Q: What is the starting design, and how does it sit on its target?

A: The target is the phenylalanine--tRNA ligase alpha subunit of Mycolicibacterium anyangense, possibly just one domain. The binder is an antibody Fv, numbered sequentially along each chain.

Target: MNLTAQENSLIDQSHPAALERMDAAALKDLQGQLRRARDKNFSQLRRQGAARVEAEGARGAAQPANEKRGEKVEVFDEALARVQERLDAIAD

Starting design: VH: QVQLVESGGGVVQPGRSLRLSCAASGFTLRYGSIHWVRQAPGKGLEWVALIRFNADETYYADSVKGRFTISRDNSKNTVYLQVNTLRAEDTALYYCARYVVRDFGGVIVYFVYWGQGTLVTVSS VL: QSVLTQPPSVSAAPGQMVTISCSGSSSNSRRLRFSWYQHLPGTAPKLLIYDNNKRASGIPDRFSGSKSGTSVTLGITGLQTGDEADYYCGTRRSYLGPMVFGGGTKLTVL

Predicted starting complex, target first:
Amino acid sequence: MNLTAQENSLIDQSHPAALERMDAAALKDLQGQLRRARDKNFSQLRRQGAARVEAEGARGAAQPANEKRGEKVEVFDEALARVQERLDAIAD
Amino acid sequence: QVQLVESGGGVVQPGRSLRLSCAASGFTLRYGSIHWVRQAPGKGLEWVALIRFNADETYYADSVKGRFTISRDNSKNTVYLQVNTLRAEDTALYYCARYVVRDFGGVIVYFVYWGQGTLVTVSS
Amino acid sequence: QSVLTQPPSVSAAPGQMVTISCSGSSSNSRRLRFSWYQHLPGTAPKLLIYDNNKRASGIPDRFSGSKSGTSVTLGITGLQTGDEADYYCGTRRSYLGPMVFGGGTKLTVL
């Protein structure tokens, strides 16, 4: 999986230790950045039909470029889940 | 079509071992996770273990920690649960389940697919 | 570790409605997101509701979910004899971590 330097920086900021140091405003800002980075890699999958196919783990024999794009989207979606977990914890 | 097929269950004596398999089709082991969940006779569902594919992370329930090991073989598209030092209380129907998380504007969407289970009976 | 409490059984006649409750044991359950599963004898468990109130694909709208504080509720209207099953609430301590299940509720359709 080929992440850019900017993408790696965003993923690094989403580690649990880093998230614990963020307030709600910082978490929401990171969330926005993660979504924008995901959306750059997910233009075809913004359509709901394509998103369901990718979410179900590929149909096999898919093109390598589409496969790598799906892997990046999954990495960002897992990072977004960690950020949302922190936001939910702060709202408690 | 996503499918999960468990195998490797059987009748064994206490202290013995089995290797359970969860063969996946319709997807590859690239993202998301596989969980093992068991149901003892007359009991509810109990989560046992998970493996996350992206980070290759594993977690275990306290009741099986140190005795069970979860692993995967990508070439066979299969997840394994090695169940060692079996006890009577490990008697259960063992399911594997695929879990994938997605974020849609703060709505966390789960995709969960279950196998039909494989039976482990531990009897003396 | 969270404990999820469900009534052990509920019953109602065909055509009626039931609700099944599920409550967490601590204040941190307020922030958790819950799912509901149907477990028919001899079959795999089936996801009904996720994210507290979202129906899974293919689930009819007579199944509904709601959440208030640390408690969630599964509602089933227009009961059918085929709805007789065990029903489990479930959550995750983190979105990427272990599943936690309630003890289950046996629904009898009389």

All structures and binding outcomes here are computer predictions, not measurements.

The binder lies along an acidic target helix. In the heavy chain, Arg30 and Tyr31 of CDR-H1 rest against target Glu71 and Glu74, while Arg52 of CDR-H2 pairs with Glu78. In CDR-H3, Arg102 and Asp103 form salt bridges with target Asp77 and Arg35, and Ile108 meets Gln84. Light Arg33 pairs with target Asp88, light Tyr95 covers Ala81 and Glu85, and light Leu96 touches Glu78. Each mutant is compared with the parent, the best design so far.

Q: What happens with heavy G32Y and R98L?

A: Predicted affinity falls. Heavy Gly32 grazes target Glu78 in the parent, so a tyrosine may crowd that spot, while heavy Arg98 has no lasting target contact. The mutant cannot be placed reliably, leaving the cause uncertain.

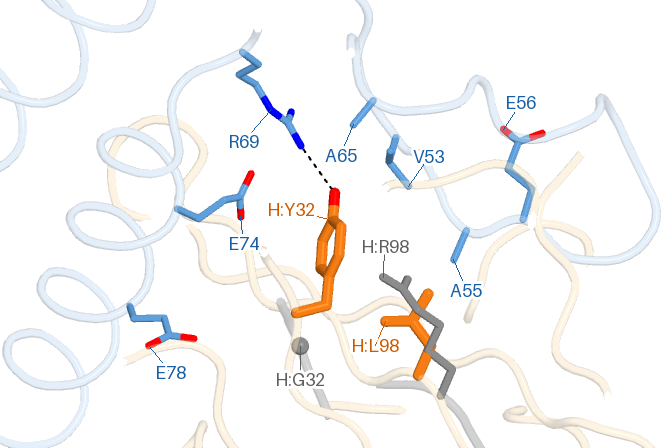
Heavy G32Y and R98L with target residues including Arg69, Glu74 and Glu78; old side chains are gray, new ones orange and the target's blue. Each close-up shows one of several predicted models, with close polar atoms joined by dashes; the text follows the consensus of the predictions, so the two can differ.

Q: And heavy R98K and R102L with light Y95W?

A: This mutant underperforms in silico. Leucine cannot keep heavy Arg102's salt bridge to target Asp77, and tryptophan adds bulk where light Tyr95 meets Ala81 and Glu85. Either could matter, but the pose is too uncertain to say.

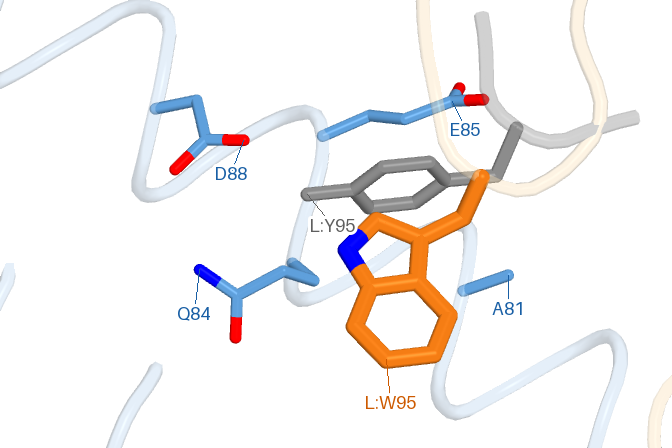
Light Y95W with target Ala81, Gln84, Glu85 and Asp88.

Q: What about heavy R52D with light Y95F?

A: Predicted binding is essentially unchanged. Heavy Asp52 gives up the salt bridge to target Glu78 but also ends a close approach to the like-charged Arg82, effects that may cancel. The binder shifts, and light Phe95 lies against target Arg82, with a backbone hydrogen bond to Glu85.

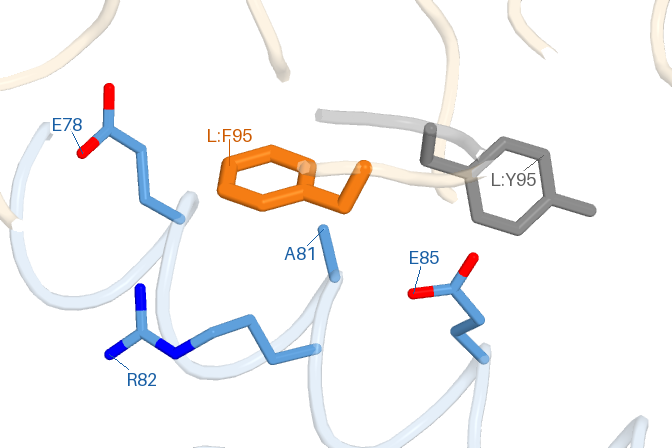
Light Y95F with target Glu78, Ala81, Arg82 and Glu85, the old binder overlaid on the new pose.

Q: How do light R93N and L96H fare?

A: The predicted effect is neutral. In the parent, light Arg93 only brushes target Glu85, and light Leu96 rests on Glu78. The mutant has no dependable pose, so contacts cannot explain the result.

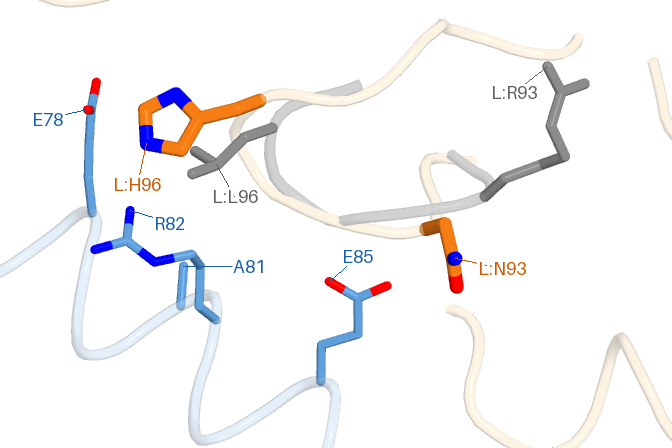
Light L96H and R93N, laid onto the earlier pose, with target Glu78, Ala81, Arg82 and Glu85.

Q: What do heavy N54G and light R31K do?

A: Predicted binding is improved, and this becomes the parent. Heavy Gly54 sheds asparagine's faint contacts with target Met1, Val75 and Glu78, while light Lys31 skims Ala89 and Asp92. The gain may come from the binder resettling: heavy Val101 now meets target Ala81, and heavy Arg102 lies against Arg69 despite their like charges.

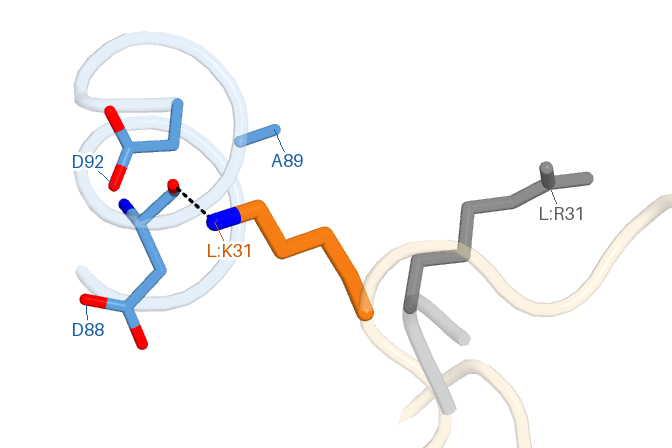
Light R31K with target Asp88, Ala89 and Asp92, the old binder overlaid on the new pose.

Q: And heavy V101P with light Y50H?

A: The mutant is expected to be a weaker binder. Heavy Pro101 keeps valine's contact with target Ala81 and adds Glu78, and light framework position 50 stays off the target. However, the pose moves, separating heavy Arg102 from target Arg69 and heavy Asp103 from Arg38. Proline may constrain CDR-H3 awkwardly.

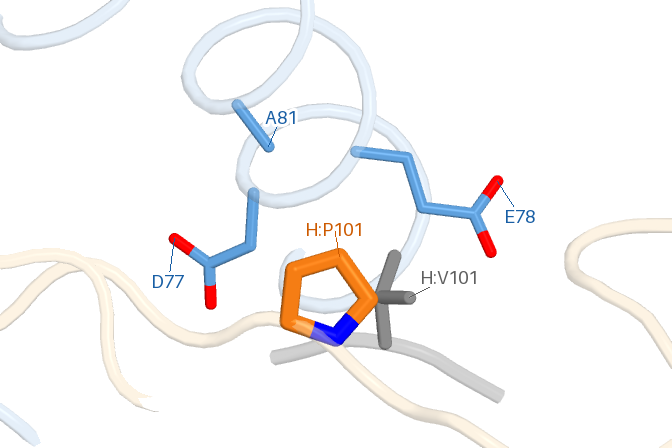
Heavy V101P with target Asp77, Glu78 and Ala81.

Q: What comes of heavy Y31F, R102S and V107R?

A: The predicted effect is negative. In the parent, heavy Tyr31 touches target Met1 and Val75, heavy Arg102 leans on Arg69, and heavy Val107 has no regular partner. With no trustworthy pose for the mutant, no single edit can be blamed.

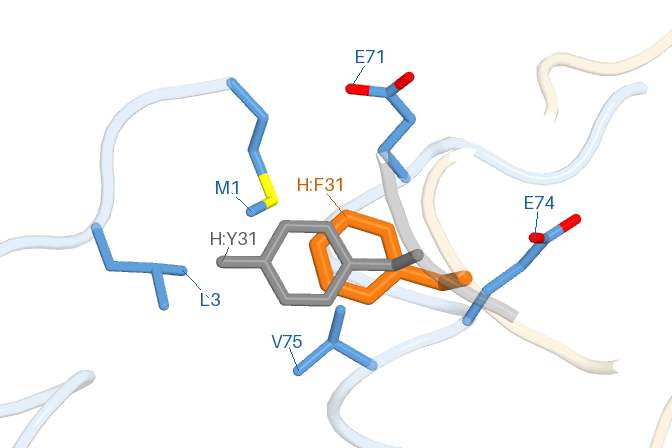
Heavy Y31F with target Met1, Leu3, Glu71, Glu74 and Val75.

Q: What about heavy Y31F and Y110L with light M99E?

A: Predicted affinity rises sharply, making this the parent. Heavy Phe31 leaves target Met1 and spreads across Glu71, Glu74, Val75 and Glu78, where a ring plausibly suits the valine and the glutamates' nonpolar stems. Light Arg33 gains target Glu85 as the binder shifts. Neither heavy 110 nor light 99 engages the target before or after, but they may act indirectly, especially as Y31F also appears in the preceding mutant. The Arg69 and Arg38 contacts lost with V101P vanish here too, so they seem dispensable.

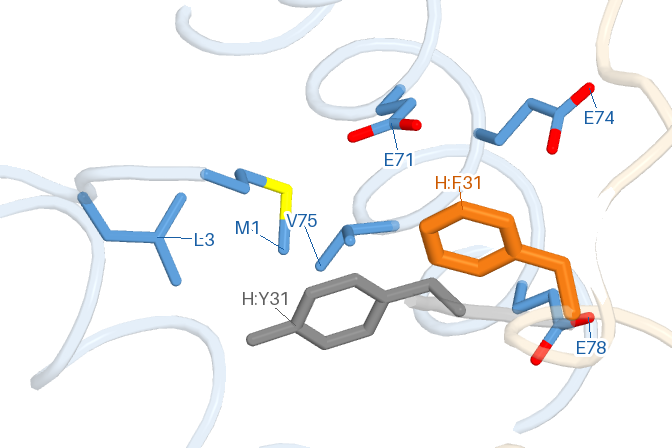
Heavy Y31F with target residues including Glu71, Glu74, Val75 and Glu78.

Q: How do heavy R30K and light K31I compare?

A: Predicted affinity holds about level. Heavy Lys30 forms a salt bridge with target Glu71, where arginine only packed, and light Ile31 trades a glancing contact with Asp92 for packing on Ala89. Heavy Arg52 nears target Arg82 again, perhaps offsetting any benefit.

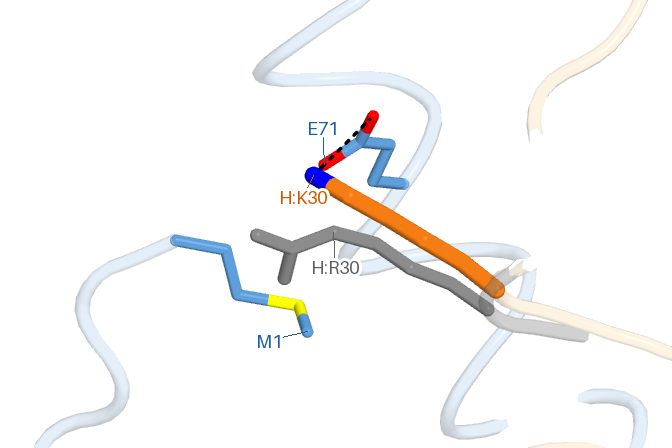
Heavy R30K with target Met1 and Glu71.

Q: And heavy F31I with light Y95T?

A: Predicted binding is greatly reduced. Heavy Ile31 keeps target Glu74, Val75 and Glu78 but misses Glu71. Light Thr95 hydrogen-bonds to target Glu85, yet loses tyrosine's packing there and on Ala81. Both edits remove a ring, suggesting that broad coverage matters at one or both positions.

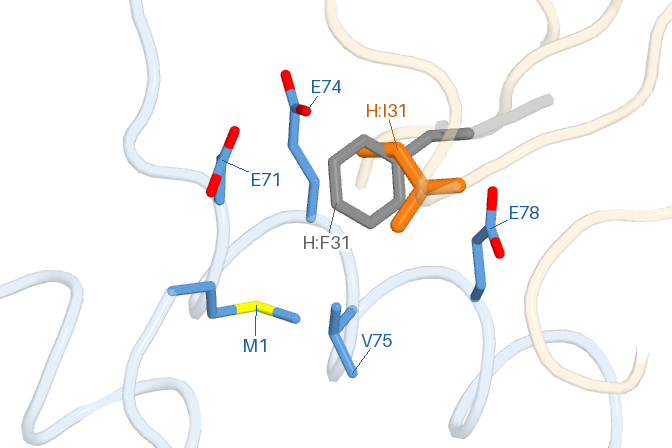
Heavy F31I with target Met1, Glu71, Glu74, Val75 and Glu78.

Q: What do heavy I108L and light S94T do?

A: The mutant performs much like the parent in silico. Heavy Leu108 keeps target Ala81 and exchanges Leu80 for Gln84, while light Thr94 sits more fully against Glu85 than serine does. These conservative edits seem only to redistribute the packing.

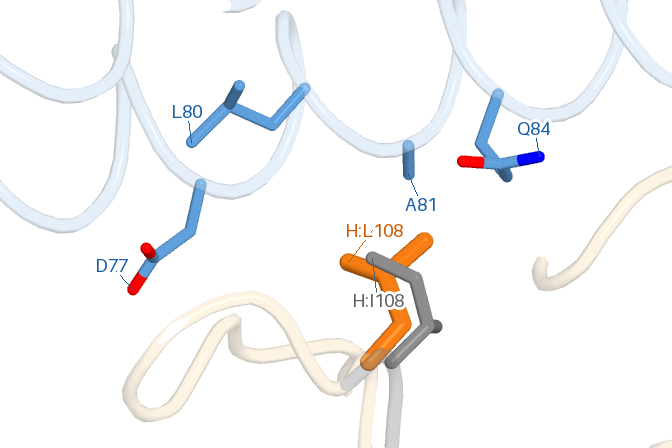
Heavy I108L with target Asp77, Leu80, Ala81 and Gln84.

Q: What about heavy D103F and I108T with light R33S?

A: This is expected to be a much weaker binder. Heavy Phe103 lies on target Asp77, Leu80 and Gln84, without aspartate's salt bridge to Arg35 or the backbone hydrogen bonds to Arg38 and Asp77. Heavy Thr108 lets go of target Leu80 and Ala81, and light Ser33 of Glu85 and Asp88. Several anchors disappear together as the pose shifts, so their shares are unclear.

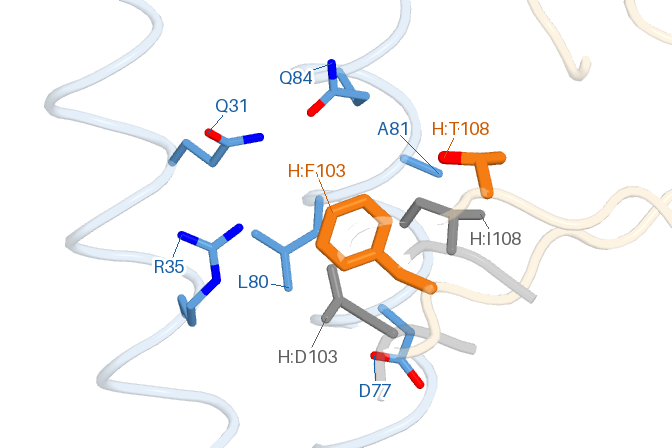
Heavy D103F and I108T with target residues including Arg35, Asp77, Leu80 and Gln84.

Q: How do heavy R30S and R102S fare with light L96S?

A: The mutant underperforms by a wide margin in silico. Heavy Ser30 hydrogen-bonds to target Glu71 instead of packing there, and heavy 102 makes only marginal contact either way. Light Ser96 loses target Glu78, as do heavy Phe31 and Val101 when the binder shifts. Uncovering that glutamate may be the cost, despite new contacts around target Pro64.

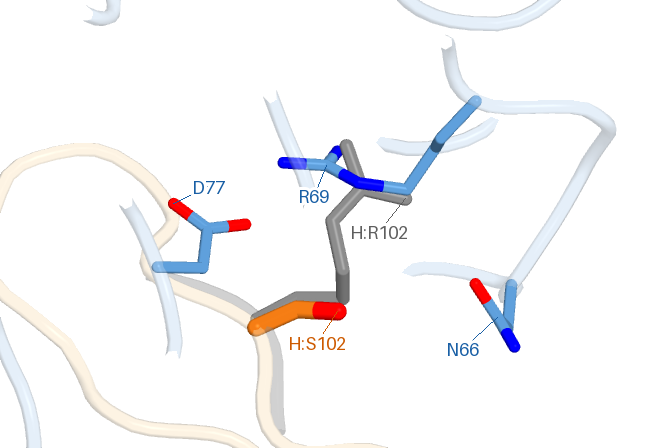
Heavy R102S with target Asn66, Arg69 and Asp77, the old binder overlaid on the new pose.

Q: And heavy R102M with D103Y?

A: The mutant outperforms the parent in silico and replaces it. Where arginine only skims target Glu74 and Asp77, heavy Met102 settles against Pro64 and Arg69, bringing no charge to repel the latter. Heavy Tyr103 forgoes the salt bridge but packs along target Arg35, Arg38, Asp77 and Leu80, keeping the backbone hydrogen bonds. In the shifted pose, heavy Val101 gains a backbone hydrogen bond to target Arg69. Broader packing probably helps, though the edits cannot be separated.

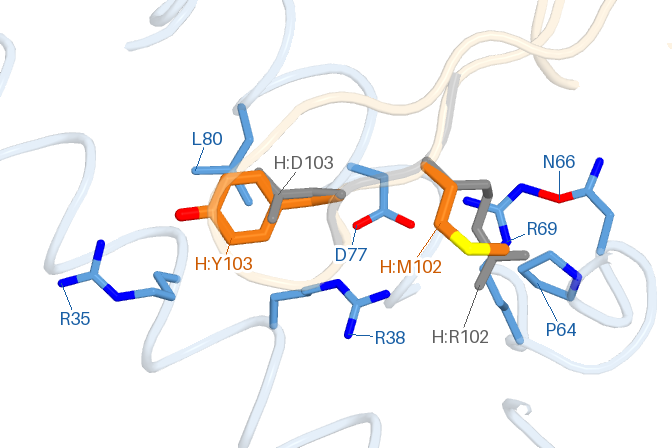
Heavy D103Y and R102M with target residues including Arg35, Arg38, Pro64, Arg69 and Leu80, the old binder overlaid on the new pose.

Q: What happens with heavy M102S and F104R plus light R33K?

A: Predicted affinity falls steeply, and the binder docks differently. Heavy Ser102 loses target Pro64 and Arg69, heavy Arg104 meets His15 where phenylalanine met Ala55, and light Lys33 pairs with Glu71 instead of Asp88. Losing nonpolar contacts with the target's loop may undo the original placement.

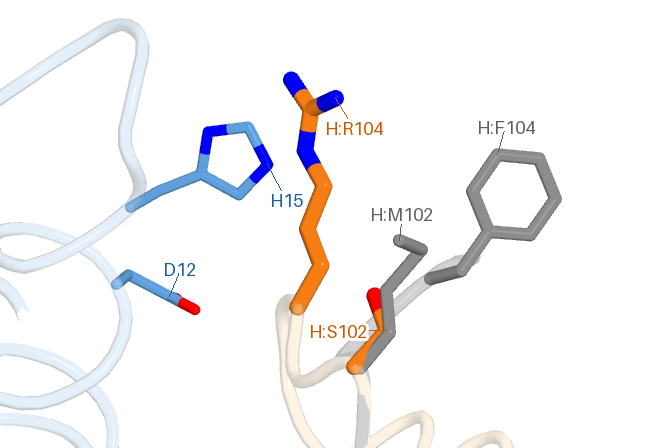
Heavy M102S and F104R with target Asp12 and His15, the old binder overlaid on the new pose.

Q: Which design comes out best?

A: The one carrying heavy Y31F, N54G, R102M, D103Y and Y110L with light R31K and M99E. It is expected to be a far stronger binder than the start, and its interface is modelled with confidence.

Final design: VH: QVQLVESGGGVVQPGRSLRLSCAASGFTLRFGSIHWVRQAPGKGLEWVALIRFGADETYYADSVKGRFTISRDNSKNTVYLQVNTLRAEDTALYYCARYVVMYFGGVIVLFVYWGQGTLVTVSS VL: QSVLTQPPSVSAAPGQMVTISCSGSSSNSRKLRFSWYQHLPGTAPKLLIYDNNKRASGIPDRFSGSKSGTSVTLGITGLQTGDEADYYCGTRRSYLGPEVFGGGTKLTVL

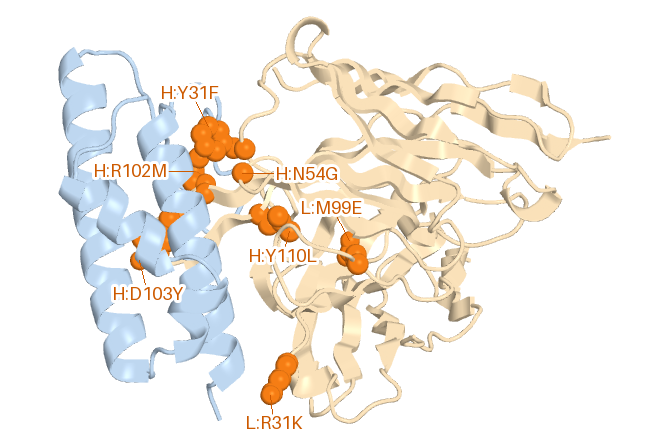
The whole final complex, with the target pale blue, the binder pale orange and side chains that differ from the start as orange spheres.

Q: What does this target want from a binder?

A: The predictions favor broad packing along the acidic helix, with positive charges at either end: heavy Arg30 or lysine at target Glu71, and light Arg33 at Asp88. Between them, they favor rings at heavy 31 and light 95, and aliphatic side chains at heavy 101, heavy 108 and light 96, covering target Glu78 through Gln84. In CDR-H3, they favor Met102 and Phe104 against the target's loop, and Tyr103 against Arg35, Arg38, Asp77 and Leu80 with its backbone hydrogen bonds intact.

They disfavor shrinking these side chains to serine or threonine, and possibly bulk at heavy 32 or proline at heavy 101. Since every mutant combines edits, each preference remains an inference.